The target is a bacterial protein containing a response regulatory domain, a fold known for receiving signals in two-component systems. The site in question combines a nonpolar patch, formed by a helix and a neighboring loop, with acidic residues on either side.

Target sequence: MVLADDQQDIREFIGFALERAGYEVATAAEGAQALALLSSRPADLLITDLFMLGQQGFETIARCKAKFPETKIIVISAGNVPGMPHDFLAAVELLGVAATLRKPFDEDTLLATVRKVLSPG

The starting binder is an antibody Fv: VH: EVQLVESGGGVVQPGRSLRLSCAASGFTFSKSDMHWVRQAPGKGLEWVAVIKRDGDKKYYADSVKGRFTISRDNSKSTLYLQMNNLRAEDTAVYYCARNKVVVSSNTKRLRRFLEYWGQGTLVTVSS VL: QSVLTQPPSVSAAPGQKVTISCSGSSSNINIAGVSWYQQLPGTAPKLLIYDINQRASGIPDRFSGSKSGTSATLGITGLQTGDEADYYCGTDLNGGNGYVFGGGTKLTVL

Backbone model:
């Protein structure tokens, strides 16, 4: 799977939690790097911080869905993103992301969300 | 139901040793950093030590460095505090506490806090 | 030399509101975050608030947290005699390699 987050501490926390759970994880500090990783090696899952996607976050998710339709997407969000329309999270959910992971969250919530998204059915 | 149960407290003379235990249940012990916190009679809370989830990294308050050793046995879900060369100043109720880490809603940072506490065990160092 | 400074005591009547301050630095209030712990007489501490303003499970919404500058505040509304306790703020040090508490605030409900 690919994990995209611009904060090193958070990338390490989430990445180590996923690796300890047996997942193969590639990390990216920004959206362009995440898309490049998906282009070179398709993944089952993209986990991305909504704020890292910035003003292009909507378009980035839509482009990822179109280009990598087998890659499921989990979006990490605090809810409202500064500088975005106040319905932005609802609009992201309408793009058909597999789940949203609202802050605050711990390792158990992260892993439960990932298991649910990746389970058959 | 997270439960933390401390034991091993008692009355000891200065210069002696005591070993505290904290039995944990209701969570995956091996996934948690664990702390000892003490409270002298009539005083505030004082952090004593932490052992990280991997068991190799341990950190101590300056007041106990070189005398106290924190350890864990993940197979028994048990935390320990070996207290050597005890002093009158070490008289306190000793609590074990489970650390929790969350990805913050308020900032793009991790937050760490002591989510669950045991009921404590009293250590009295008296001649 | 406490990293976190609290008033030693506060008091208010039943039904009133009280606030308890915790003065620190940017590294603890803004970067590490602050949690609040309640210690009822003769009992162990209990987590009330984490990450400045997030209530722990089972904590009623009359307990609240906030920050301003390098100071965090615990607010308690609708005071009850059962709220008489010591209240501690606490913060993580060095990315989880230590912890520190404020000196504690004794709340009296008169």
């Amino acid at each position: 799977m690919v994990l995209a987050d611009d904060q090193q501490d958070i990338r390490e926390f989430i990445g180590f939690a996923l690796e300890r759970a047996g997942y193969e994880v590639a990390t990216a500090a920004e959206g362009a790097q995440a898309l490049a990783l998906l282009s070179s090696r398709p993944a089952d899952l993209l986990i991305t911080d909504l704020f890292m996607l910035g003003q292009q976050g909507f378009e980035t998710i839509a482009r990822c869905k179109a280009k990598f339709p087998e890659t499921k997407i989990i979006v990490i969000s605090a809810g409202n993103v500064p500088g975005m329309p106040h319905d932005f999270l609802a609009a992201v959910e309408l793009l058909g992301v597999a789940a949203t992971l609202r802050k605050p969250f711990d390792e158990d919530t992260l892993l439960a969300t990932v298991r649910k998204v990746l389970s058959p059915g | 139901e997270v439960q933390l149960v401390e034991s091993g407290g008692g009355v000891v003379q200065p210069g002696r040793s005591l070993r505290l235990s904290c039995a944990a249940s209701g969570f995956t012990f091996s996934k948690s950093d664990m702390h000892w916190v003490r409270q002298a009679p009539g005083k505030g809370l004082e952090w004593v030590a932490v052992i990280k989830r991997d068991g190799d990294k341990k950190y101590y308050a300056d007041s106990v460095k070189g005398r106290f050793t924190i350890s864990r046995d993940n197979s028994k879900s048990t935390l320990y505090l070996q207290m050597n060369n005890l002093r009158a100043e070490d008289t306190a109720v000793y609590y074990c506490a489970r650390n929790k880490v969350v990805v913050s809603s308020n900032t793009k940072r991790l937050r760490r806090f002591l989510e669950y506490w045991g009921q404590g065990t009293l250590v009295t160092v008296s001649s | 030399q406490s990293v976190l400074t609290q008033p030693p005591s506060v008091s208010a009547a039943p039904g009133q509101k009280v606030t308890i301050s915790c003065s620190g630095s940017s590294s603890n209030i803004n970067i590490a975050g602050v949690s609040w712990y309640q210690q009822l007489p003769g009992t162990a501490p209990k987590l009330l608030i984490y990450d400045i303003n997030q209530r722990a499970s089972g904590i009623p919404d009359r307990f609240s947290g906030s920050k301003s500058g390098t100071s965090a505040t615990l607010g308690i509304t609708g005071l009850q005699t059962g709220d008489e306790a010591d209240y501690y703020c606490g913060t993580d040090l060095n990315g989880g390699n230590g912890y520190v508490f404020g000196g504690g605030t004794k709340l009296t409900v008169l």

All structures and outcomes here are computed, with each mutation's effect inferred from a predicted interface and never measured. Residues are numbered sequentially along each chain, without an antibody numbering scheme.

At the start, CDR-H3 makes most of the contacts. Heavy-chain V101, V102, V103 and L110 cover the patch formed by target I10, F13, P104 and F105. Around it, heavy-chain K31, R53 and K100 form salt bridges with target D108, E107 and D106, respectively, while heavy-chain K108 pairs with target D6 and D49.

Light-chain N30, in CDR-L1, has no stable contact with the target. How does the N30D variant fare against the starting design? It is predicted to fare better, and it becomes the parent sequence, the design on which further mutations are made. The aspartate makes no stable contact either. Elsewhere, heavy-chain R53 stops resting against the like-charged target R20, but the contacts do not clearly explain the gain.

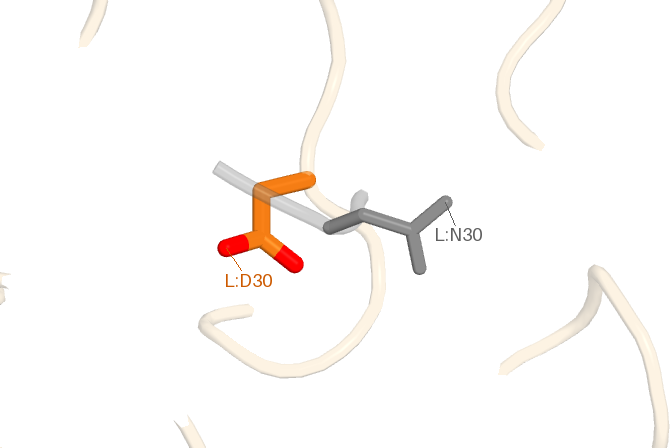
Light-chain N30D, with the old side chain gray and the new one orange; target residues, blue in close-ups, are too distant to appear here. Dashes in these pictures mark polar contacts in a single prediction; the text goes by what most predictions agree on, which may be fewer bonds.

Heavy-chain L114 lies late in CDR-H3 and does not consistently touch the target. What is the predicted binding consequence of L114I? Decline. Isoleucine also lacks a lasting contact, so any cause is probably indirect, perhaps an effect of its branching near the backbone on the shape of the loop.

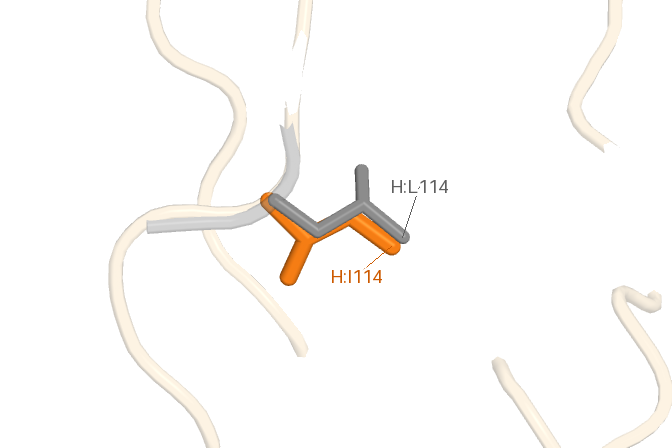
Heavy-chain L114I, with no target residue near enough to draw.

Heavy-chain V103, in CDR-H3, nestles among target I10, F13, K103 and F105, and its backbone hydrogen-bonds to that of F105. Were the binder to carry V103I, how would it fare? Far worse than the parent sequence, according to the prediction. Isoleucine keeps all these contacts and also reaches target I14. The pocket may already be well filled by valine, so that an extra carbon crowds it.

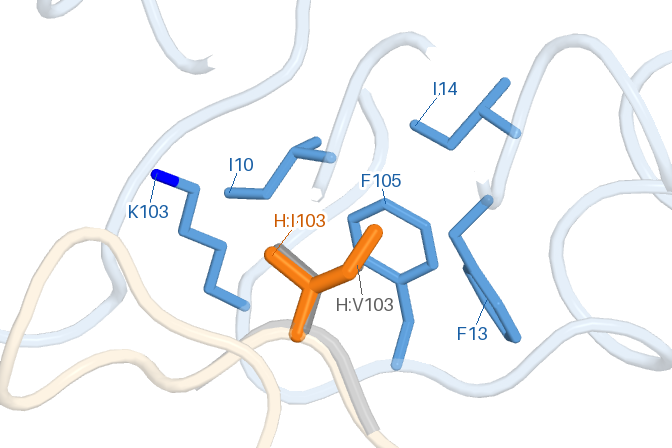
Heavy-chain V103I among target I10, F13, I14, K103 and F105.

Heavy-chain K31T+V103I+S104F combines that pocket mutation with changes to K31 in CDR-H1, which now only grazes target D108, and S104 in CDR-H3, which brushes target K103 and P104. Is predicted binding lower or higher afterward? Much lower. The binder cannot be placed reliably, so its new contacts are unknown. V103I is costly alone and probably contributes, but the effects of the other two mutations cannot be separated.

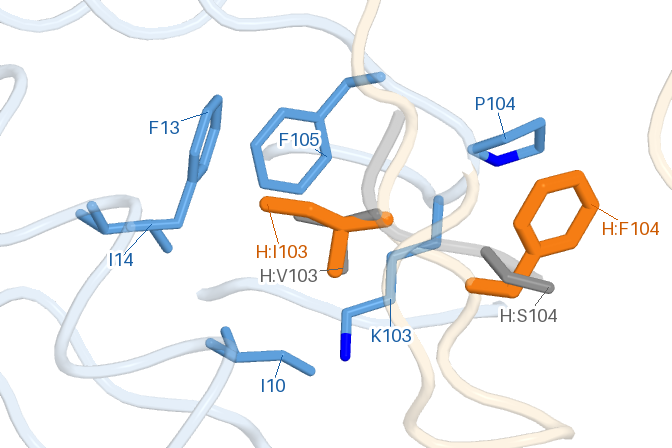
Heavy-chain V103I and S104F with target I10, F13, I14, K103, P104 and F105.

In CDR-H3, heavy-chain S105 rests against target K103, and heavy-chain R109 skims target D9 and I10. Light-chain Q54, in CDR-L2, lies against target P104. Does heavy-chain S105Y+R109Y with light-chain Q54Y gain or lose affinity? It loses predicted affinity. Heavy-chain Y105 contacts target A78 and K103 and hydrogen-bonds to the backbone of target N80. Heavy-chain Y109 grazes target D9, and light-chain Y54 stays on target P104. The added contacts bring no net benefit, and this variant alone cannot show which tyrosine is responsible.

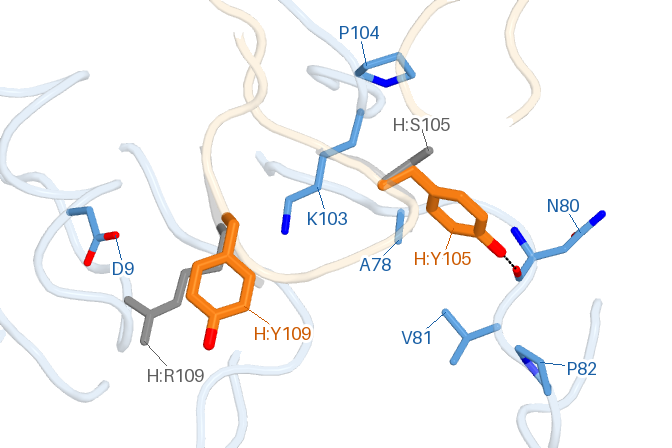
Heavy-chain S105Y and R109Y with target residues including D9, A78, N80, K103 and P104.

How does heavy-chain R109Y fare alone, replacing only the arginine that skims target D9 and I10? It is predicted to fare worse than the parent sequence. Tyrosine just brushes I10, although heavy-chain S105 gains contact with target P104 and heavy-chain K108 gains a salt bridge with target D49. A rigid aromatic ring may suit this acidic edge less well than a flexible polar side chain.

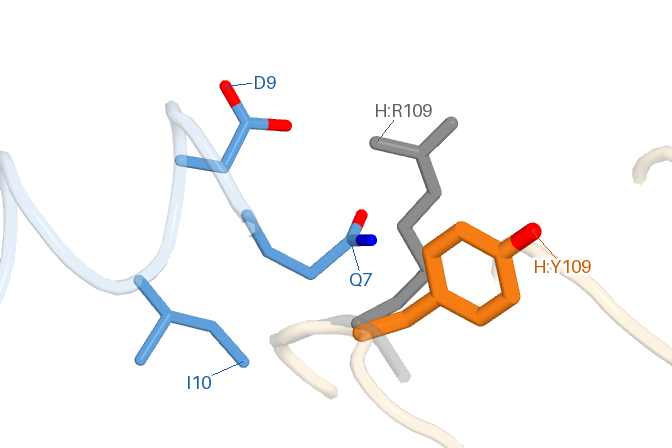
Heavy-chain R109Y beside target Q7, D9 and I10.

Heavy-chain K31R+V103L+L110Q alters the lysine that grazes target D108, the pocket valine, and a CDR-H3 leucine lying against target D9, I10 and F13. In brief, what is the predicted binding consequence? A steep decline. Heavy-chain R31 forms salt bridges with target E107 and D108 and touches target L111, and heavy-chain R98 also pairs with D108. However, heavy-chain L103 trades target K103 for I14, and heavy-chain Q110 loses target I10 while making a backbone hydrogen bond to D9. A plausible reading is that new salt bridges at the rim cannot offset a disturbed nonpolar center.

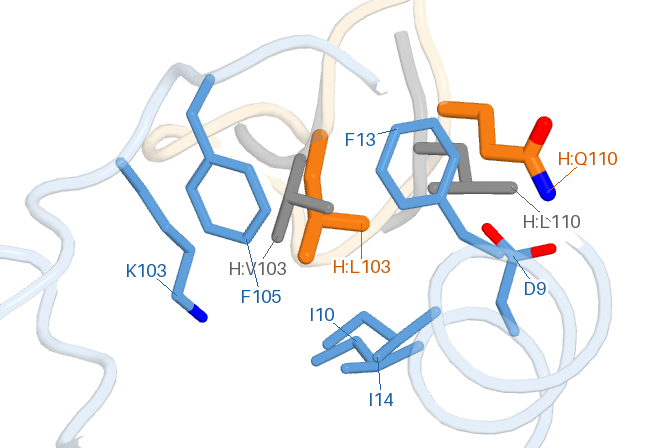
Heavy-chain V103L and L110Q with target D9, I10, F13, I14, K103 and F105.

Heavy-chain V101, in CDR-H3, leans on target F13. Were the binder to carry V101F, how would it be expected to fare? Likely worse than the parent sequence. Phenylalanine still meets F13, and heavy-chain K31 and R53 pick up target R20 and F16, respectively, but heavy-chain L110 loses target I10. The large ring may be shifting the binder on the patch.

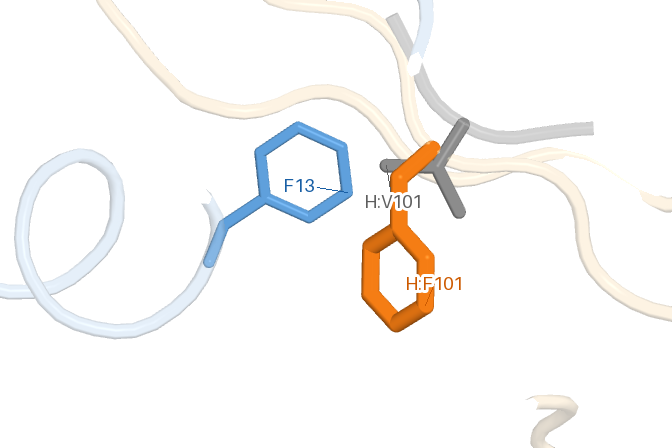
Heavy-chain V101F next to target F13.

Heavy-chain R111 sits in CDR-H3 without a stable target contact. Is predicted binding lower or higher after R111S? Higher, and the mutation joins light-chain N30D in the parent sequence. Serine has no stable contact either, but nearby heavy-chain R109 now settles against target D9. Removing one charge from this strongly basic loop may reduce internal repulsion and help its neighbors find their positions.

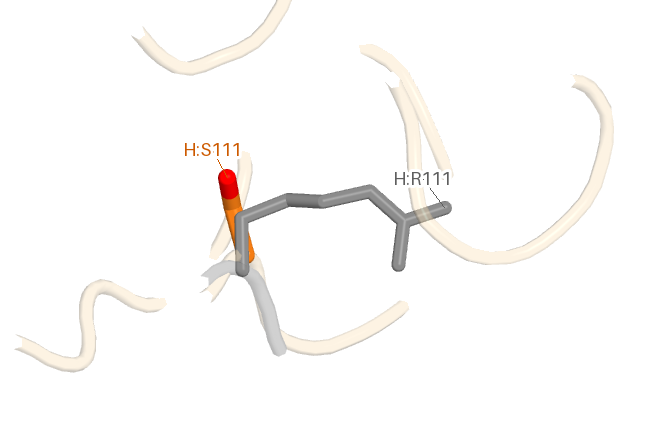
Heavy-chain R111S, with no target residue within drawing distance.

Heavy-chain V103M+L110M replaces two residues that cover target I10 and F13, and light-chain D51I replaces a CDR-L2 residue that grazes target P104. Does a variant with all three gain or lose affinity? It loses a great deal of predicted affinity. No dependable binding arrangement emerges, so contacts cannot explain the loss. Long, flexible methionines may fit the patch poorly, though no mutation is isolated here.

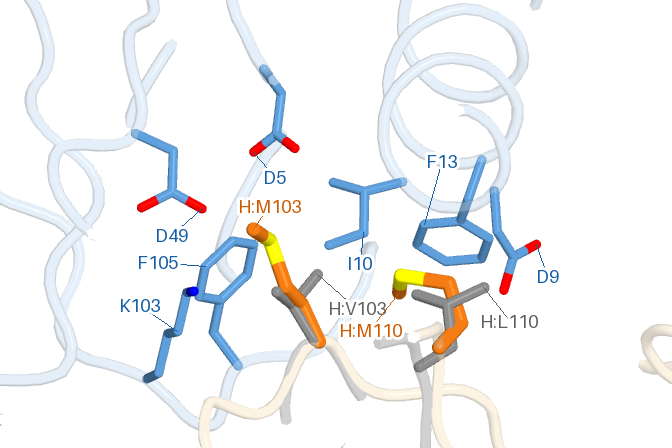
Heavy-chain V103M and L110M with target residues including D9, I10, F13, K103 and F105.

Heavy-chain V103L+S105I+L110W enlarges the same two patch-covering residues, along with the serine against target K103. How does it fare compared with the parent sequence? It is predicted to fare far worse. The modelled complex is again too uncertain to yield contacts. Crowding is a reasonable guess, consistent with the other variants that enlarge heavy-chain V103.

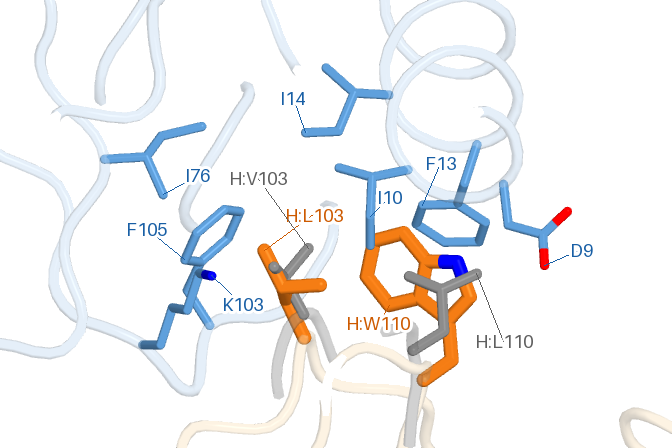
Heavy-chain V103L and L110W with target residues including I10, F13, I14, K103 and F105.

Heavy-chain L110F changes only the leucine lying against target D9, I10 and F13. What is the expected effect on binding? Decline. Phenylalanine touches the same residues, so the difference may lie in shape, with a flat ring fitting this surface less closely than a branched leucine.

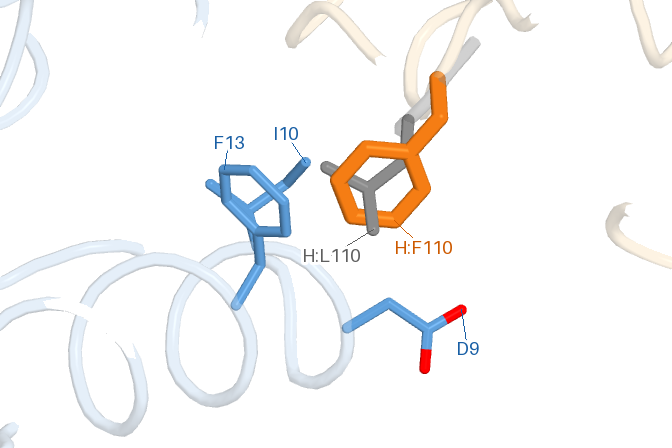
Heavy-chain L110F against target D9, I10 and F13.

In the current parent sequence, heavy-chain R109 lies against target D9 and forms a salt bridge with it. Were the binder to carry R109Q, how would it fare? About on par in the prediction, so arginine stays. Glutamine gives up the salt bridge and only brushes target I10. That charge pair apparently adds little, as is common for salt bridges exposed to water.

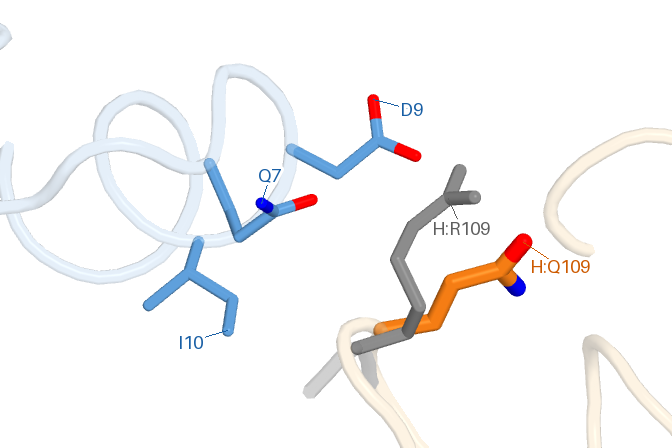
Heavy-chain R109Q near target Q7, D9 and I10.

Heavy-chain L110A trims the side chain covering target D9, I10 and F13 to a methyl group. Is modelled binding lower or higher? Lower. Alanine makes a backbone hydrogen bond to D9 but none of leucine's packing. Among other shifts, heavy-chain R112 replaces R109 as the salt-bridge partner of target D9, and heavy-chain V103 reaches target I14. Lost nonpolar coverage is the likely cost.

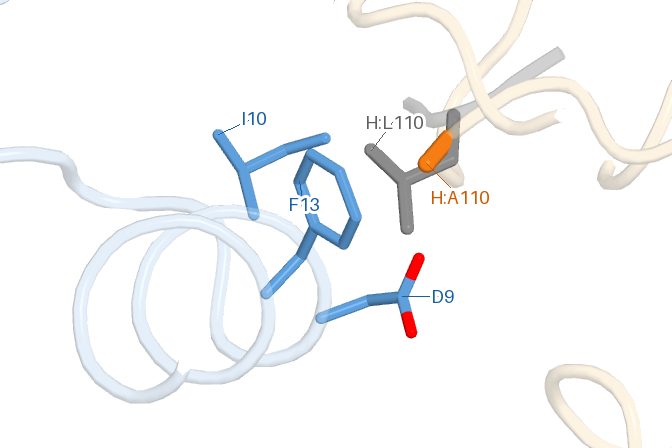
Heavy-chain L110A facing target D9, I10 and F13.

Heavy-chain R109K swaps the arginine paired with target D9 for another positive residue. Does this variant gain or lose affinity? Neither; predicted affinity is about the same, and the parent sequence stands. Lysine only skims target D9 and I10, while heavy-chain K108 gains contact with target Q7. As with glutamine, a flexible polar side chain seems sufficient without the salt bridge.

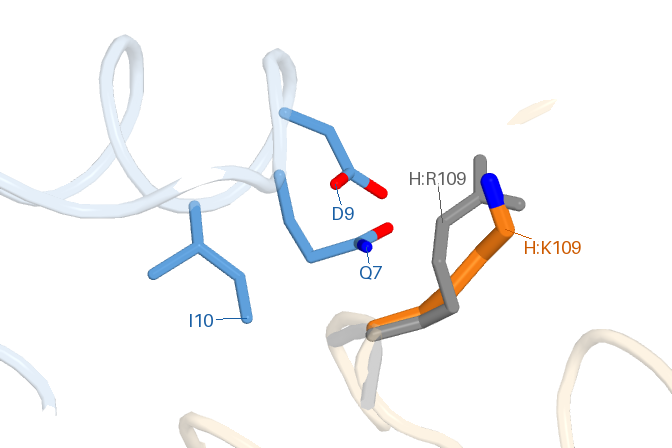
Heavy-chain R109K alongside target Q7, D9 and I10.

Heavy-chain D54, in CDR-H2, has no stable target contact. In CDR-H3, heavy-chain V101 leans on target F13, and heavy-chain K108 currently rests on target F51 without its initial salt bridges. How does D54S+V101I+K108R fare? It is predicted to fare better, and all three mutations enter the parent sequence. S54 still makes no stable contact, I101 stays on F13, and R108 keeps F51 while forming salt bridges with target D6 and D49. Heavy-chain R109 leaves target D9 to hydrogen-bond with target Q7. The broad charged group of R108 may span the two aspartates more steadily than lysine does, but any of the three mutations could contribute.

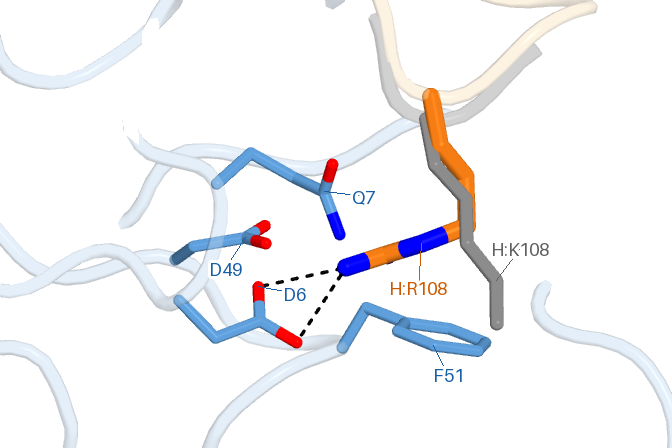
Heavy-chain K108R with target D6, Q7, D49 and F51.

Heavy-chain L110V shortens the leucine on target D9, I10 and F13 while keeping a branched side chain. What is the predicted binding consequence? Decline. Valine retains F13 and makes a backbone hydrogen bond to D9 but loses I10, and heavy-chain R109 moves from target Q7 back to D9. Valine seems too short to cover the patch as leucine does.

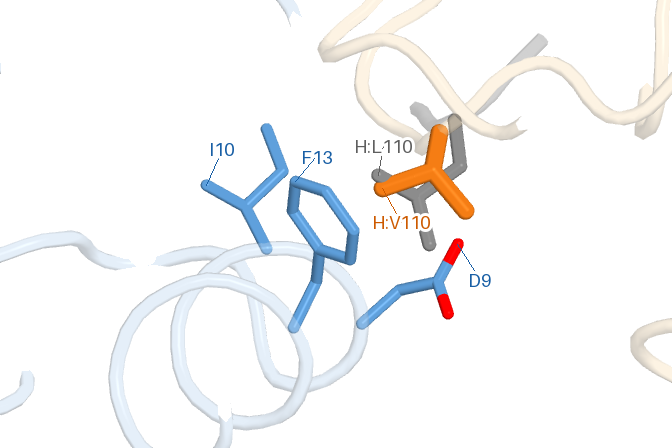
Heavy-chain L110V beside target D9, I10 and F13.

The best design overall carries light-chain N30D and heavy-chain D54S+V101I+K108R+R111S. It is predicted to bind far better than the starting design, and its interface is modelled with confidence.

Final sequence: VH: EVQLVESGGGVVQPGRSLRLSCAASGFTFSKSDMHWVRQAPGKGLEWVAVIKRSGDKKYYADSVKGRFTISRDNSKSTLYLQMNNLRAEDTAVYYCARNKIVVSSNTRRLSRFLEYWGQGTLVTVSS VL: QSVLTQPPSVSAAPGQKVTISCSGSSSNIDIAGVSWYQQLPGTAPKLLIYDINQRASGIPDRFSGSKSGTSATLGITGLQTGDEADYYCGTDLNGGNGYVFGGGTKLTVL

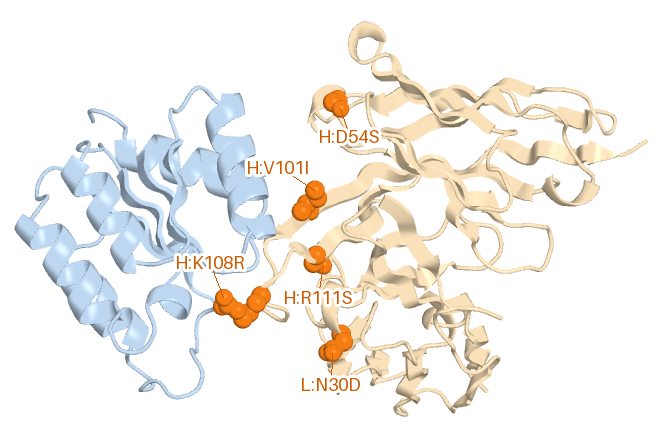
The whole final complex, with the target pale blue, the binder pale orange and the side chains that differ from the start shown as orange spheres.

For this target, the predictions favor a CDR-H3 that lays closely sized aliphatic side chains over target I10, F13, P104 and F105. Heavy-chain position 103 does best with valine, its backbone bonded to target F105, and position 110 does best with leucine. Heavy-chain position 101 accepts valine or isoleucine against target F13, while heavy-chain V102, never varied, covers target P104 and F105.

Around that center, the favored design meets acidic residues with positive ones: heavy-chain R108 with target D6 and D49, and heavy-chain K100, R53 and K31 with target D106, E107 and D108. Heavy-chain position 109 tolerates arginine, lysine or glutamine. Away from direct contact, serine at heavy-chain 111 and aspartate at light-chain 30 are preferred to the original residues.

The predictions argue against enlarging heavy-chain V103, shortening heavy-chain L110, or placing aromatic rings at heavy-chain 101, 109 or 110. They favor preserving the fit at the nonpolar center over adding contacts at its expense.